The starting design is an 89-residue minibinder that lays a helix across the β-sheet of a bacterial iron-only hydrogenase system regulator and pairs one of its own strands with the sheet's edge.

The target, possibly a single domain of the protein: MDKRIGVIGIVIEEFESANKVNETLHDLASIIVGRMGIPRKERGISIISLIVEGSSDEISAMTGKLGKIIGVNVKSALTKKLEE

The starting binder: GKVEVEAEAAGRTQAREYELDEETGPVKFVAPLPVRPAEGLPQLIADVFADFVREYAPDLAVRVEARFVDGLLRVEVFLQTQAAAERNQ

In silico complex, binder last:
Amino acid sequence: MDKRIGVIGIVIEEFESANKVNETLHDLASIIVGRMGIPRKERGISIISLIVEGSSDEISAMTGKLGKIIGVNVKSALTKKLEE
Amino acid sequence: GKVEVEAEAAGRTQAREYELDEETGPVKFVAPLPVRPAEGLPQLIADVFADFVREYAPDLAVRVEARFVDGLLRVEVFLQTQAAAERNQ
């Protein structure tokens, strides 16, 4: 299979970085199939989970772009279906 | 304090805001997401989301359950303050 499905977790700890995160997600919206989040506005933190479907290269590119944004912590996990 | 949980998929947005304090019992947020079935995905979603909440929002106690129901991913987030969770032990 040439497509992967997985989860990208994002935490935004810098308020000024939220717009850049949103722009990145908008630019890569084609691989996002769903999202969930807890926006902690009073604490200045946003916790976001994305469900993504795309090639390994597309998912890695999204993770890499997000990880370069100051105050943004990113982790990803892909399903085991590609390992089976 | 106010805590918002939100979800978005297929052009639909769901959001709930909760007022939680040390005397509030757990609340439940439910999001059906139109995500095609994939083995292991429900557990990945639950684990990643819960891990980030525990690490970056330690004032909250969270439990996440996810499973496929009729071709949709049903995600349930059980949420309370950490203080409330310790009080109810």

Nothing here is measured: the structures are predicted, and every shift in binding is a computational model's judgment of them.

Along the paired strand, binder Glu6 and Glu8 form backbone hydrogen bonds with target Gly37 and Arg35. The binder helix presents Leu41, Leu44, Ile45, Val48, Phe49, Phe52 and Tyr56 to a largely hydrophobic face that includes target Val7, Gly9, Val11, Ile47 and Ile51. Salt bridges flank this face, linking binder Arg36 to target Glu53 and binder Asp59 to target Arg40 and Arg43.

Each step makes a change to the binder and compares the result with the baseline, the best design so far.

## Step 1: Binder Tyr56

What happens when p.Tyr56Phe removes a hydroxyl from the helix?

Prediction: The change is computed to be neutral and is not kept. Both rings lie against target Val11, Glu13 and Asn73, which suggests that the hydroxyl adds little.

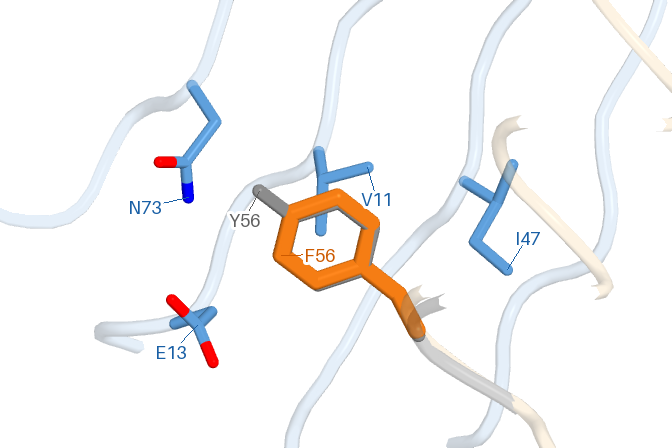
The p.Tyr56Phe change, with the old side chain in gray, the new one in orange, and target Val11, Glu13, Ile47 and Asn73 in blue. Throughout, dashed lines are the polar contacts of just the one model drawn; the text counts only contacts that most of the models share.

## Step 2: Binder Leu60

How does p.Leu60Lys, a positive charge on the fourth strand, fare?

Prediction: Binding is expected to stay about the same, so the baseline stands. Leucine rests against target Arg40, whereas lysine finds no lasting partner, perhaps because like charges keep apart. Packing from binder Glu6 to target Gly37 and from binder Leu33 to target Met36 also lapses.

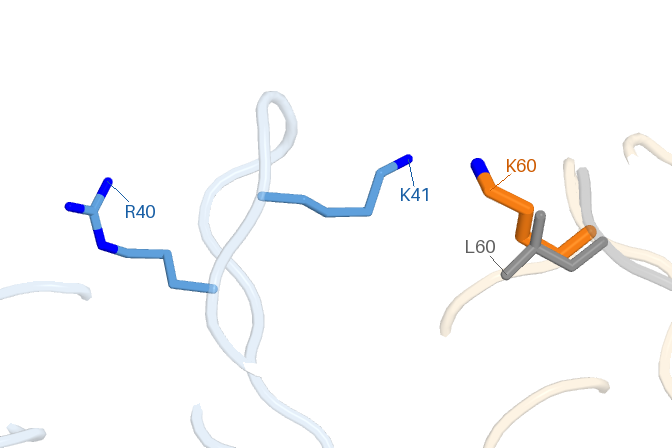
The p.Leu60Lys change beside target Arg40 and Lys41.

## Step 3: Binder Leu60

What about a shorter hydrophobic side chain there, p.Leu60Val?

Prediction: This is predicted to be neutral, and leucine stays. Valine only grazes target Arg40. Together with the lysine result, this implies that leucine's closer packing contributes little.

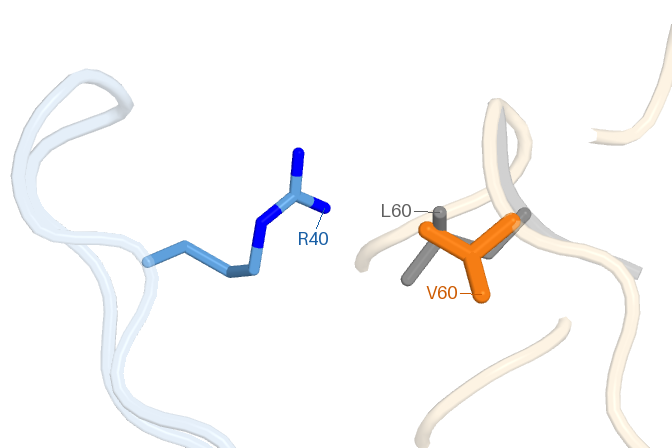
The p.Leu60Val change next to target Arg40.

## Step 4: Binder Ala10

Does an acidic loop residue, p.Ala10Glu, make a difference?

Prediction: Computed binding is essentially unchanged, and the change is set aside. Alanine just brushes target Val33, and glutamate settles against nothing on the target. Nearby, binder Glu8 loses its packing against target Arg35.

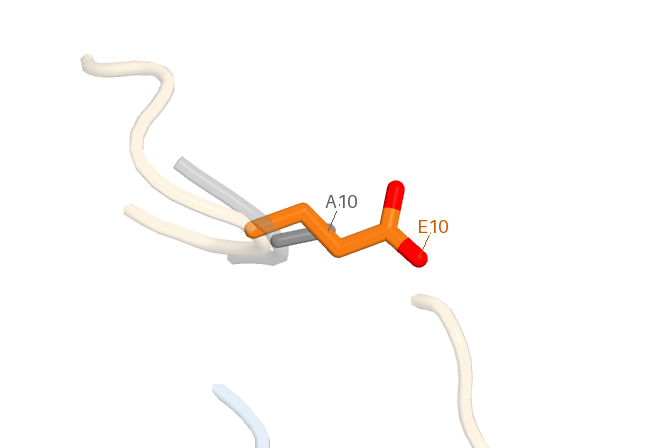
The p.Ala10Glu change, with no target residue near enough to draw.

## Step 5: Binder Glu6

What does p.Glu6Lys, a charge reversal on the paired strand, do?

Prediction: It is predicted neither to improve nor to impair binding, so glutamate remains. Lysine keeps the backbone hydrogen bond to target Gly37 and the contact with target Pro39, but no longer packs against that glycine. Binder Leu33 also parts from target Met36. Strand pairing uses main-chain atoms, which may explain the tolerance.

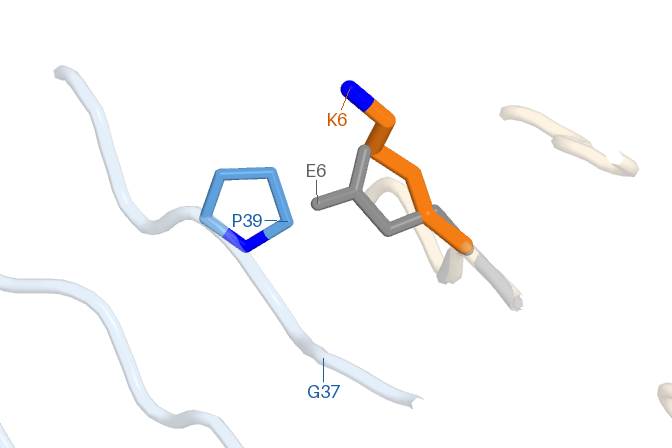
The p.Glu6Lys change with target Gly37 and Pro39.

## Step 6: Binder Phe52

How does the helix respond when p.Phe52Leu trades a ring for a branched chain?

Prediction: The variant is predicted to bind better and becomes the baseline. Phenylalanine covers target Gly9, Ile10, Val11 and Lys75. Leucine gives up target Ile10, keeps the rest and reaches target Ile47, which binder Phe49 and Val53 cease to touch. A smaller aliphatic side chain may fit the hollow over target Gly9 more comfortably than a rigid ring.

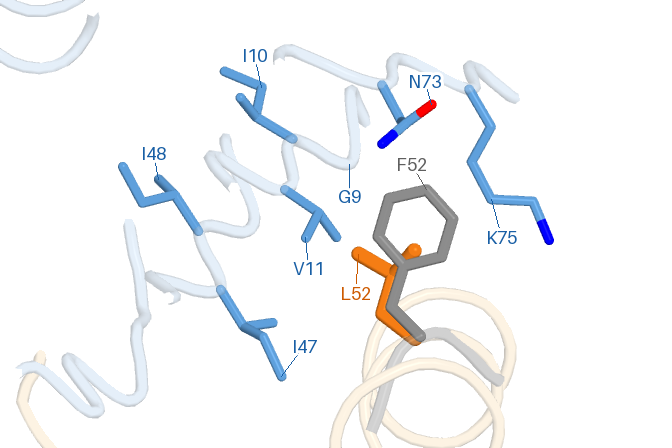
The p.Phe52Leu change among target Gly9, Ile10, Val11, Ile47 and Lys75.

## Step 7: Binder Leu41

What follows from p.Leu41Lys, which puts a charge near the start of the helix?

Prediction: The computed effect is neutral, and the baseline holds. Leucine touches target Ile5, Gly6 and Thr79, while lysine merely skims the threonine. Binder Leu44 loses target Ala77 and Leu78 as well. Gains elsewhere may compensate: binder Leu33 meets target Ile51, and binder Phe49 and Val53 regain target Ile47.

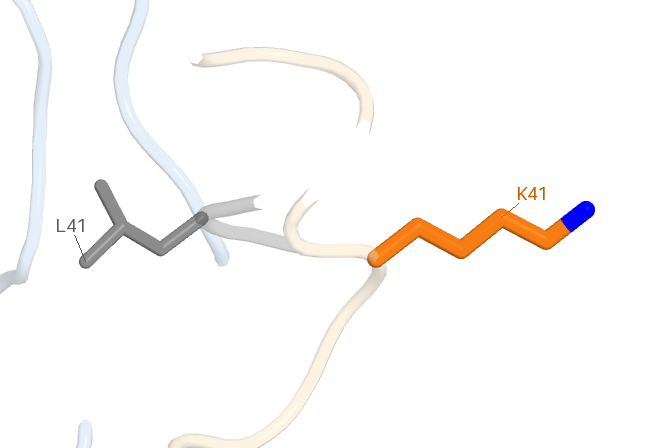
The p.Leu41Lys change, with the old binder overlaid on the new pose and no target residue close enough to show.

## Step 8: Binder Glu6

How does a shorter, uncharged side chain, p.Glu6Asn, compare?

Prediction: It is predicted to bind about equally well and is not adopted. Asparagine preserves the strand pairing with target Gly37 and adds a hydrogen bond to that residue's backbone. Possibly offsetting this, it loses target Pro39, and the salt bridge from binder Glu8 to target Arg35 disappears.

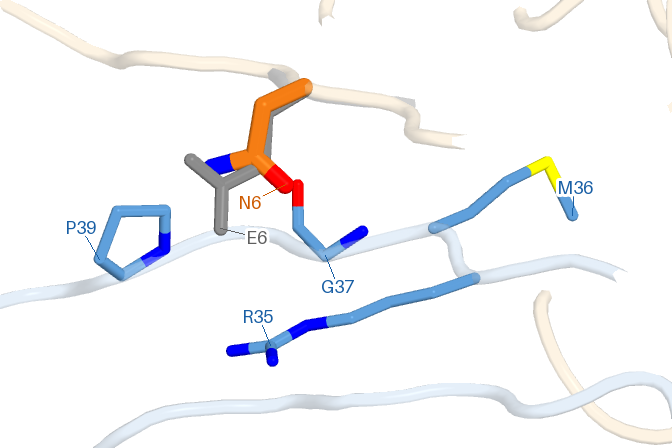
The p.Glu6Asn change alongside target Arg35, Met36, Gly37 and Pro39.

## Step 9: Binder Arg36

Does it matter if p.Arg36Lys swaps one positive loop residue for another?

Prediction: Modelled binding stays level, so arginine is retained. Either residue forms a salt bridge with target Glu53, though only arginine also packs against it. Elsewhere, binder Ala38 gains contact with target Ile5, while binder Glu8 loses its bridge to target Arg35.

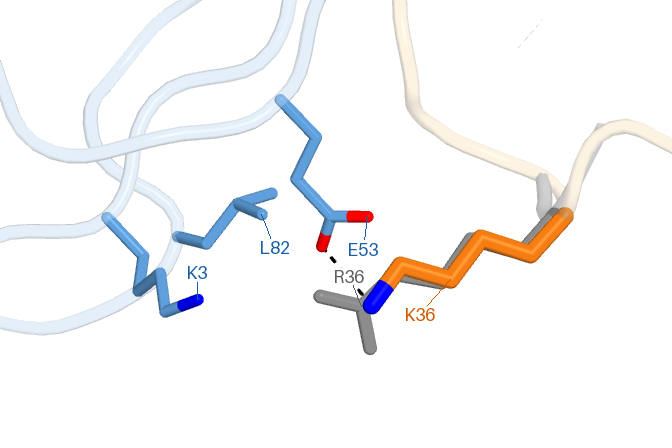
The p.Arg36Lys change near target Lys3, Glu53 and Leu82.

## Step 10: Binder Glu39

What if p.Glu39Val makes the loop before the helix more hydrophobic?

Prediction: The change is predicted to be neutral and is dropped. Both side chains make only glancing contact with target Thr79, so valine probably has little surface to bury. Binder Leu41 loses its own contact with that threonine.

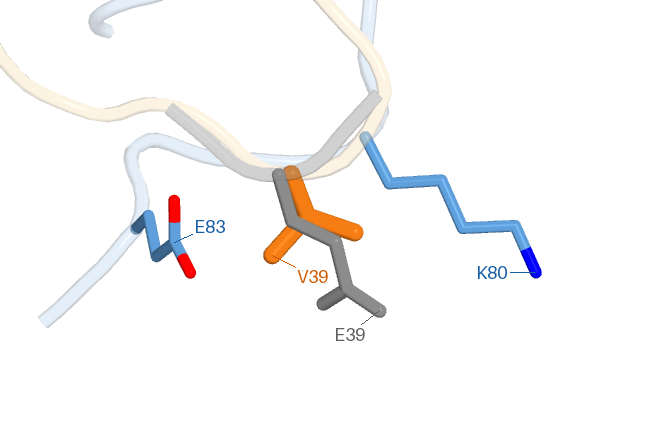
The p.Glu39Val change with target Lys80 and Glu83.

## Step 11: Binder Leu52

How does an unbranched chain, p.Leu52Met, perform in the helix?

Prediction: Methionine is computed to be about as favorable as leucine, which stays. It keeps target Gly9, Val11 and Ile47, adds target Ile10 and Ser49, and lets go of target Lys75. This patch seems to accept either nonaromatic hydrophobic residue.

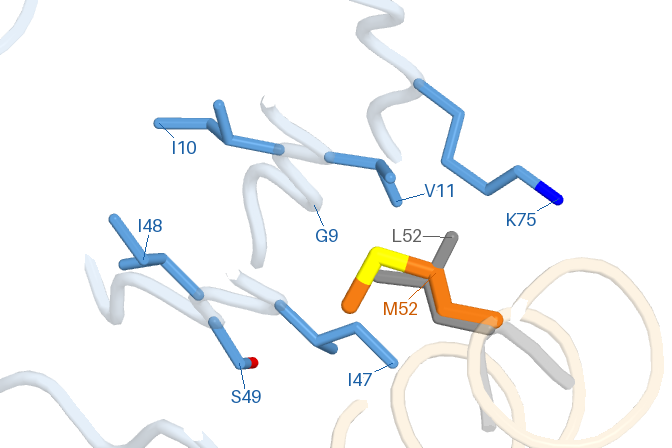
The p.Leu52Met change among target Gly9, Ile10, Val11, Ile47, Ser49 and Lys75.

## Step 12: Binder Tyr56

What happens when p.Tyr56Thr replaces the ring with a small polar group?

Prediction: No real shift in binding is expected, and tyrosine remains. Threonine holds on to target Val11 and exchanges target Glu13 and Asn73 for Ile47. Other contacts move too, with binder Leu52 losing target Val11 and binder Ala38 gaining target Ile5. The ring itself appears dispensable.

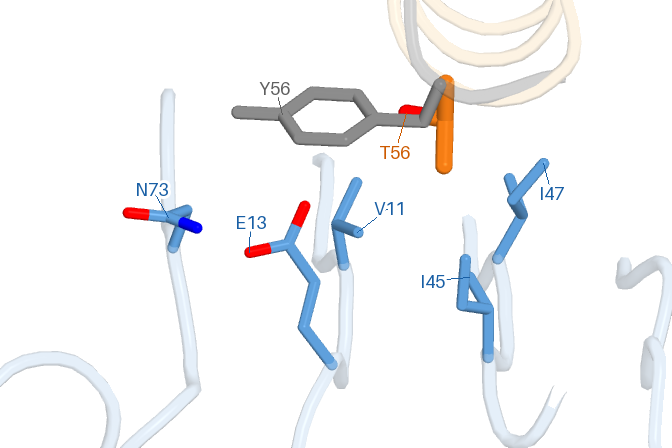
The p.Tyr56Thr change facing target Val11, Glu13, Ile45, Ile47 and Asn73.

## Step 13: Binder Ala7

What does the much longer side chain of p.Ala7Lys do on the paired strand?

Prediction: It is computed to be neutral, leaving the baseline as it is. In this baseline, alanine only lightly touches target Arg35 and Met36. Lysine lies against the methionine, presumably through its hydrocarbon stem. Meanwhile, binder Leu33 picks up target Ile51 and binder Phe49 loses target Gly37.

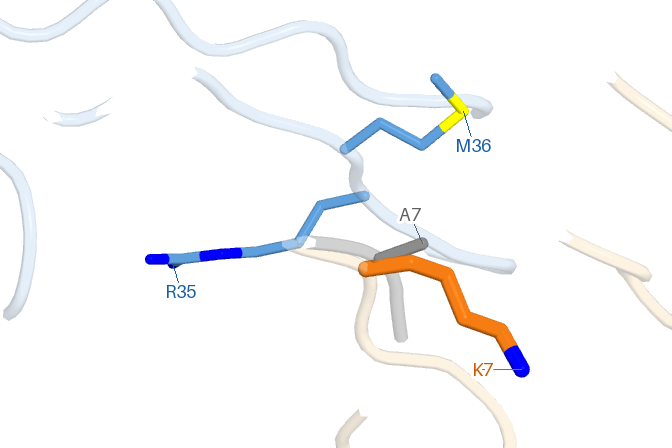
The p.Ala7Lys change beside target Arg35 and Met36.

## Step 14: Binder Leu33

How does an aromatic ring on the third strand, p.Leu33Phe, fare?

Prediction: The change is predicted to improve binding and is carried forward. Leucine contacts target Met36, whereas phenylalanine spans target Gly34, Arg35 and Ile51. Glycine leaves the sheet's backbone exposed, and a flat ring may cover it well. Binder Val35 and Ala38 also gain target Ile5, and binder Phe49 recovers target Ile47, suggesting a closer fit overall.

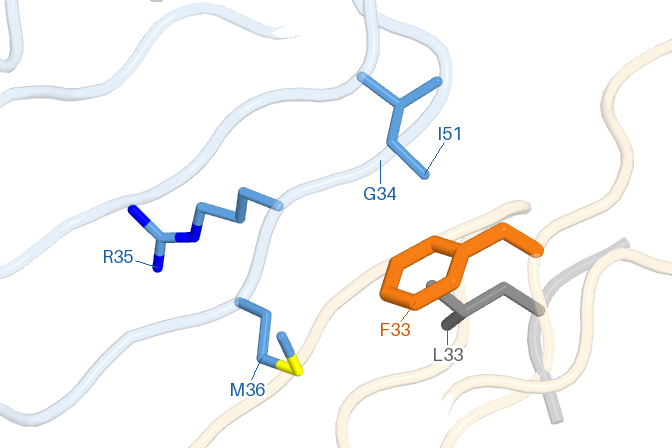
The p.Leu33Phe change with target Gly34, Arg35, Met36 and Ile51.

## Step 15: Binder Ile45

What comes of p.Ile45Val, which trims one carbon from a helix side chain?

Prediction: This is computed to be favorable, and valine joins the baseline. Both residues sit against target Val7 and Ile51, so their own contacts do not explain the gain. Binder Leu41 now reaches target Gly6, a hint that less bulk may let the helix settle closer.

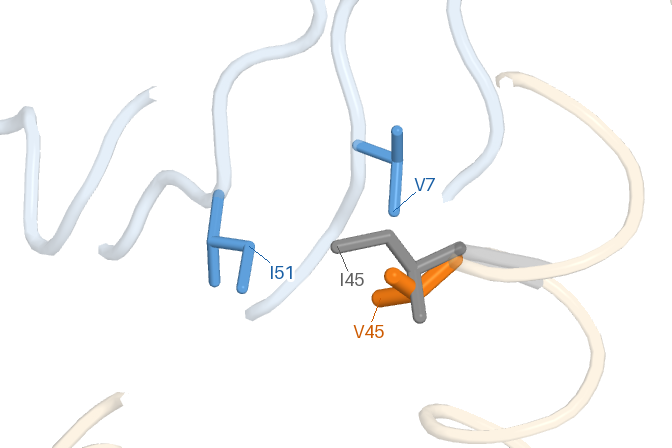
The p.Ile45Val change against target Val7 and Ile51.

## Step 16: Binder Leu44

What is the effect of added bulk next door, with p.Leu44Tyr?

Prediction: The variant is predicted to bind much like the baseline and is not kept. Tyrosine covers the same stretch as leucine, target Ala77, Leu78 and Thr79. Binder Asp51 gains a salt bridge with target Lys75, and binder Arg36 touches target Leu82, without apparent benefit.

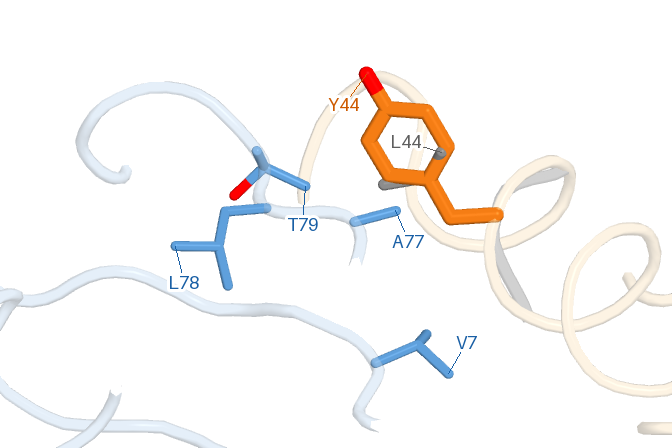
The p.Leu44Tyr change near target Val7, Ala77, Leu78 and Thr79.

## Step 17: Binder Arg36

How does p.Arg36Lys behave now that the binder carries Phe33 and Val45?

Prediction: It is again predicted to be neutral, and arginine stays. The salt bridge to target Glu53 survives, although this time binder Ala38 loses target Ile5. Either positive side chain seems sufficient in both settings.

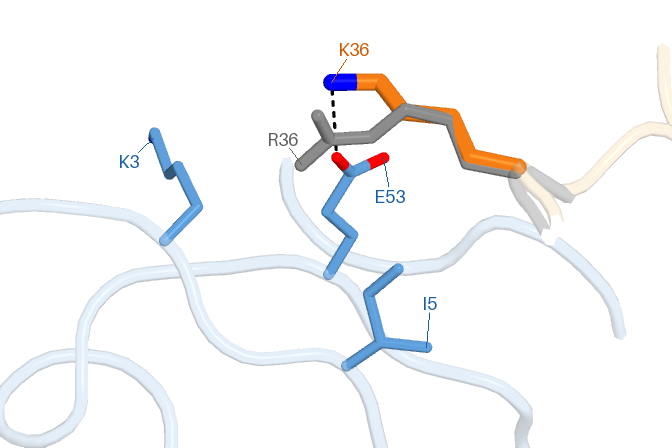
The p.Arg36Lys change with target Lys3, Ile5 and Glu53.

## Step 18: Binder Tyr56

What does p.Tyr56Arg do by placing a positive charge near the end of the helix?

Prediction: Computed binding is about the same, so the baseline is unchanged. Like tyrosine, arginine lies along target Val11, Glu13 and Ile47. It loses target Asn73 but forms a salt bridge with target Glu13. Any benefit may be cancelled as binder Val48 leaves target Lys75 and binder Leu52 leaves target Val11.

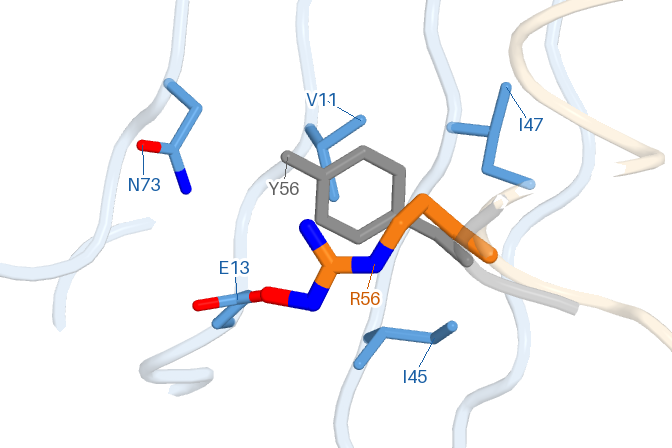
The p.Tyr56Arg change among target Val11, Glu13, Ile45, Ile47 and Asn73.

## What this target wants

The best design carries p.Leu33Phe + p.Ile45Val + p.Phe52Leu and is predicted to bind far better than the start, with a confidently modelled interface.

Its sequence: GKVEVEAEAAGRTQAREYELDEETGPVKFVAPFPVRPAEGLPQLVADVFADLVREYAPDLAVRVEARFVDGLLRVEVFLQTQAAAERNQ

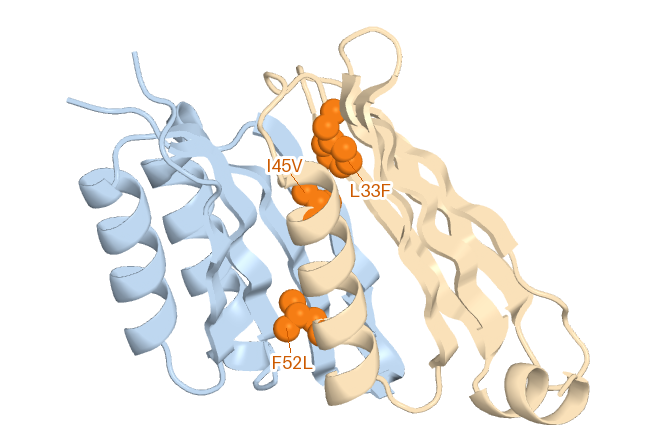
The final complex, with the target in pale blue, the binder in pale orange and the side chains that differ from the start as orange spheres.

The predictions favor hydrophobic side chains sized to the target's sheet. On the binder, that means phenylalanine at position 33 over target Gly34 and Ile51, valine at 45 against target Val7 and Ile51, and leucine or methionine at 52 over target Gly9, Val11 and Ile47. Binder Val35, Val48 and Phe49 fill out this surface, though no step varies them.

Around that core, the favored design keeps its backbone pairing with target Arg35 and Gly37, a positive residue facing target Glu53, and binder Asp59 facing target Arg40 and Arg43. Binder positions 6, 56 and 60 each accept quite different side chains with little predicted effect.

No change here is predicted to be plainly deleterious, so the choices to avoid are those that were outperformed: leucine at binder position 33, isoleucine at 45 and phenylalanine at 52. Extra salt bridges or hydrogen bonds at the rim bring no computed gain in these variants, and the predictions instead favor refining the shape of the hydrophobic core.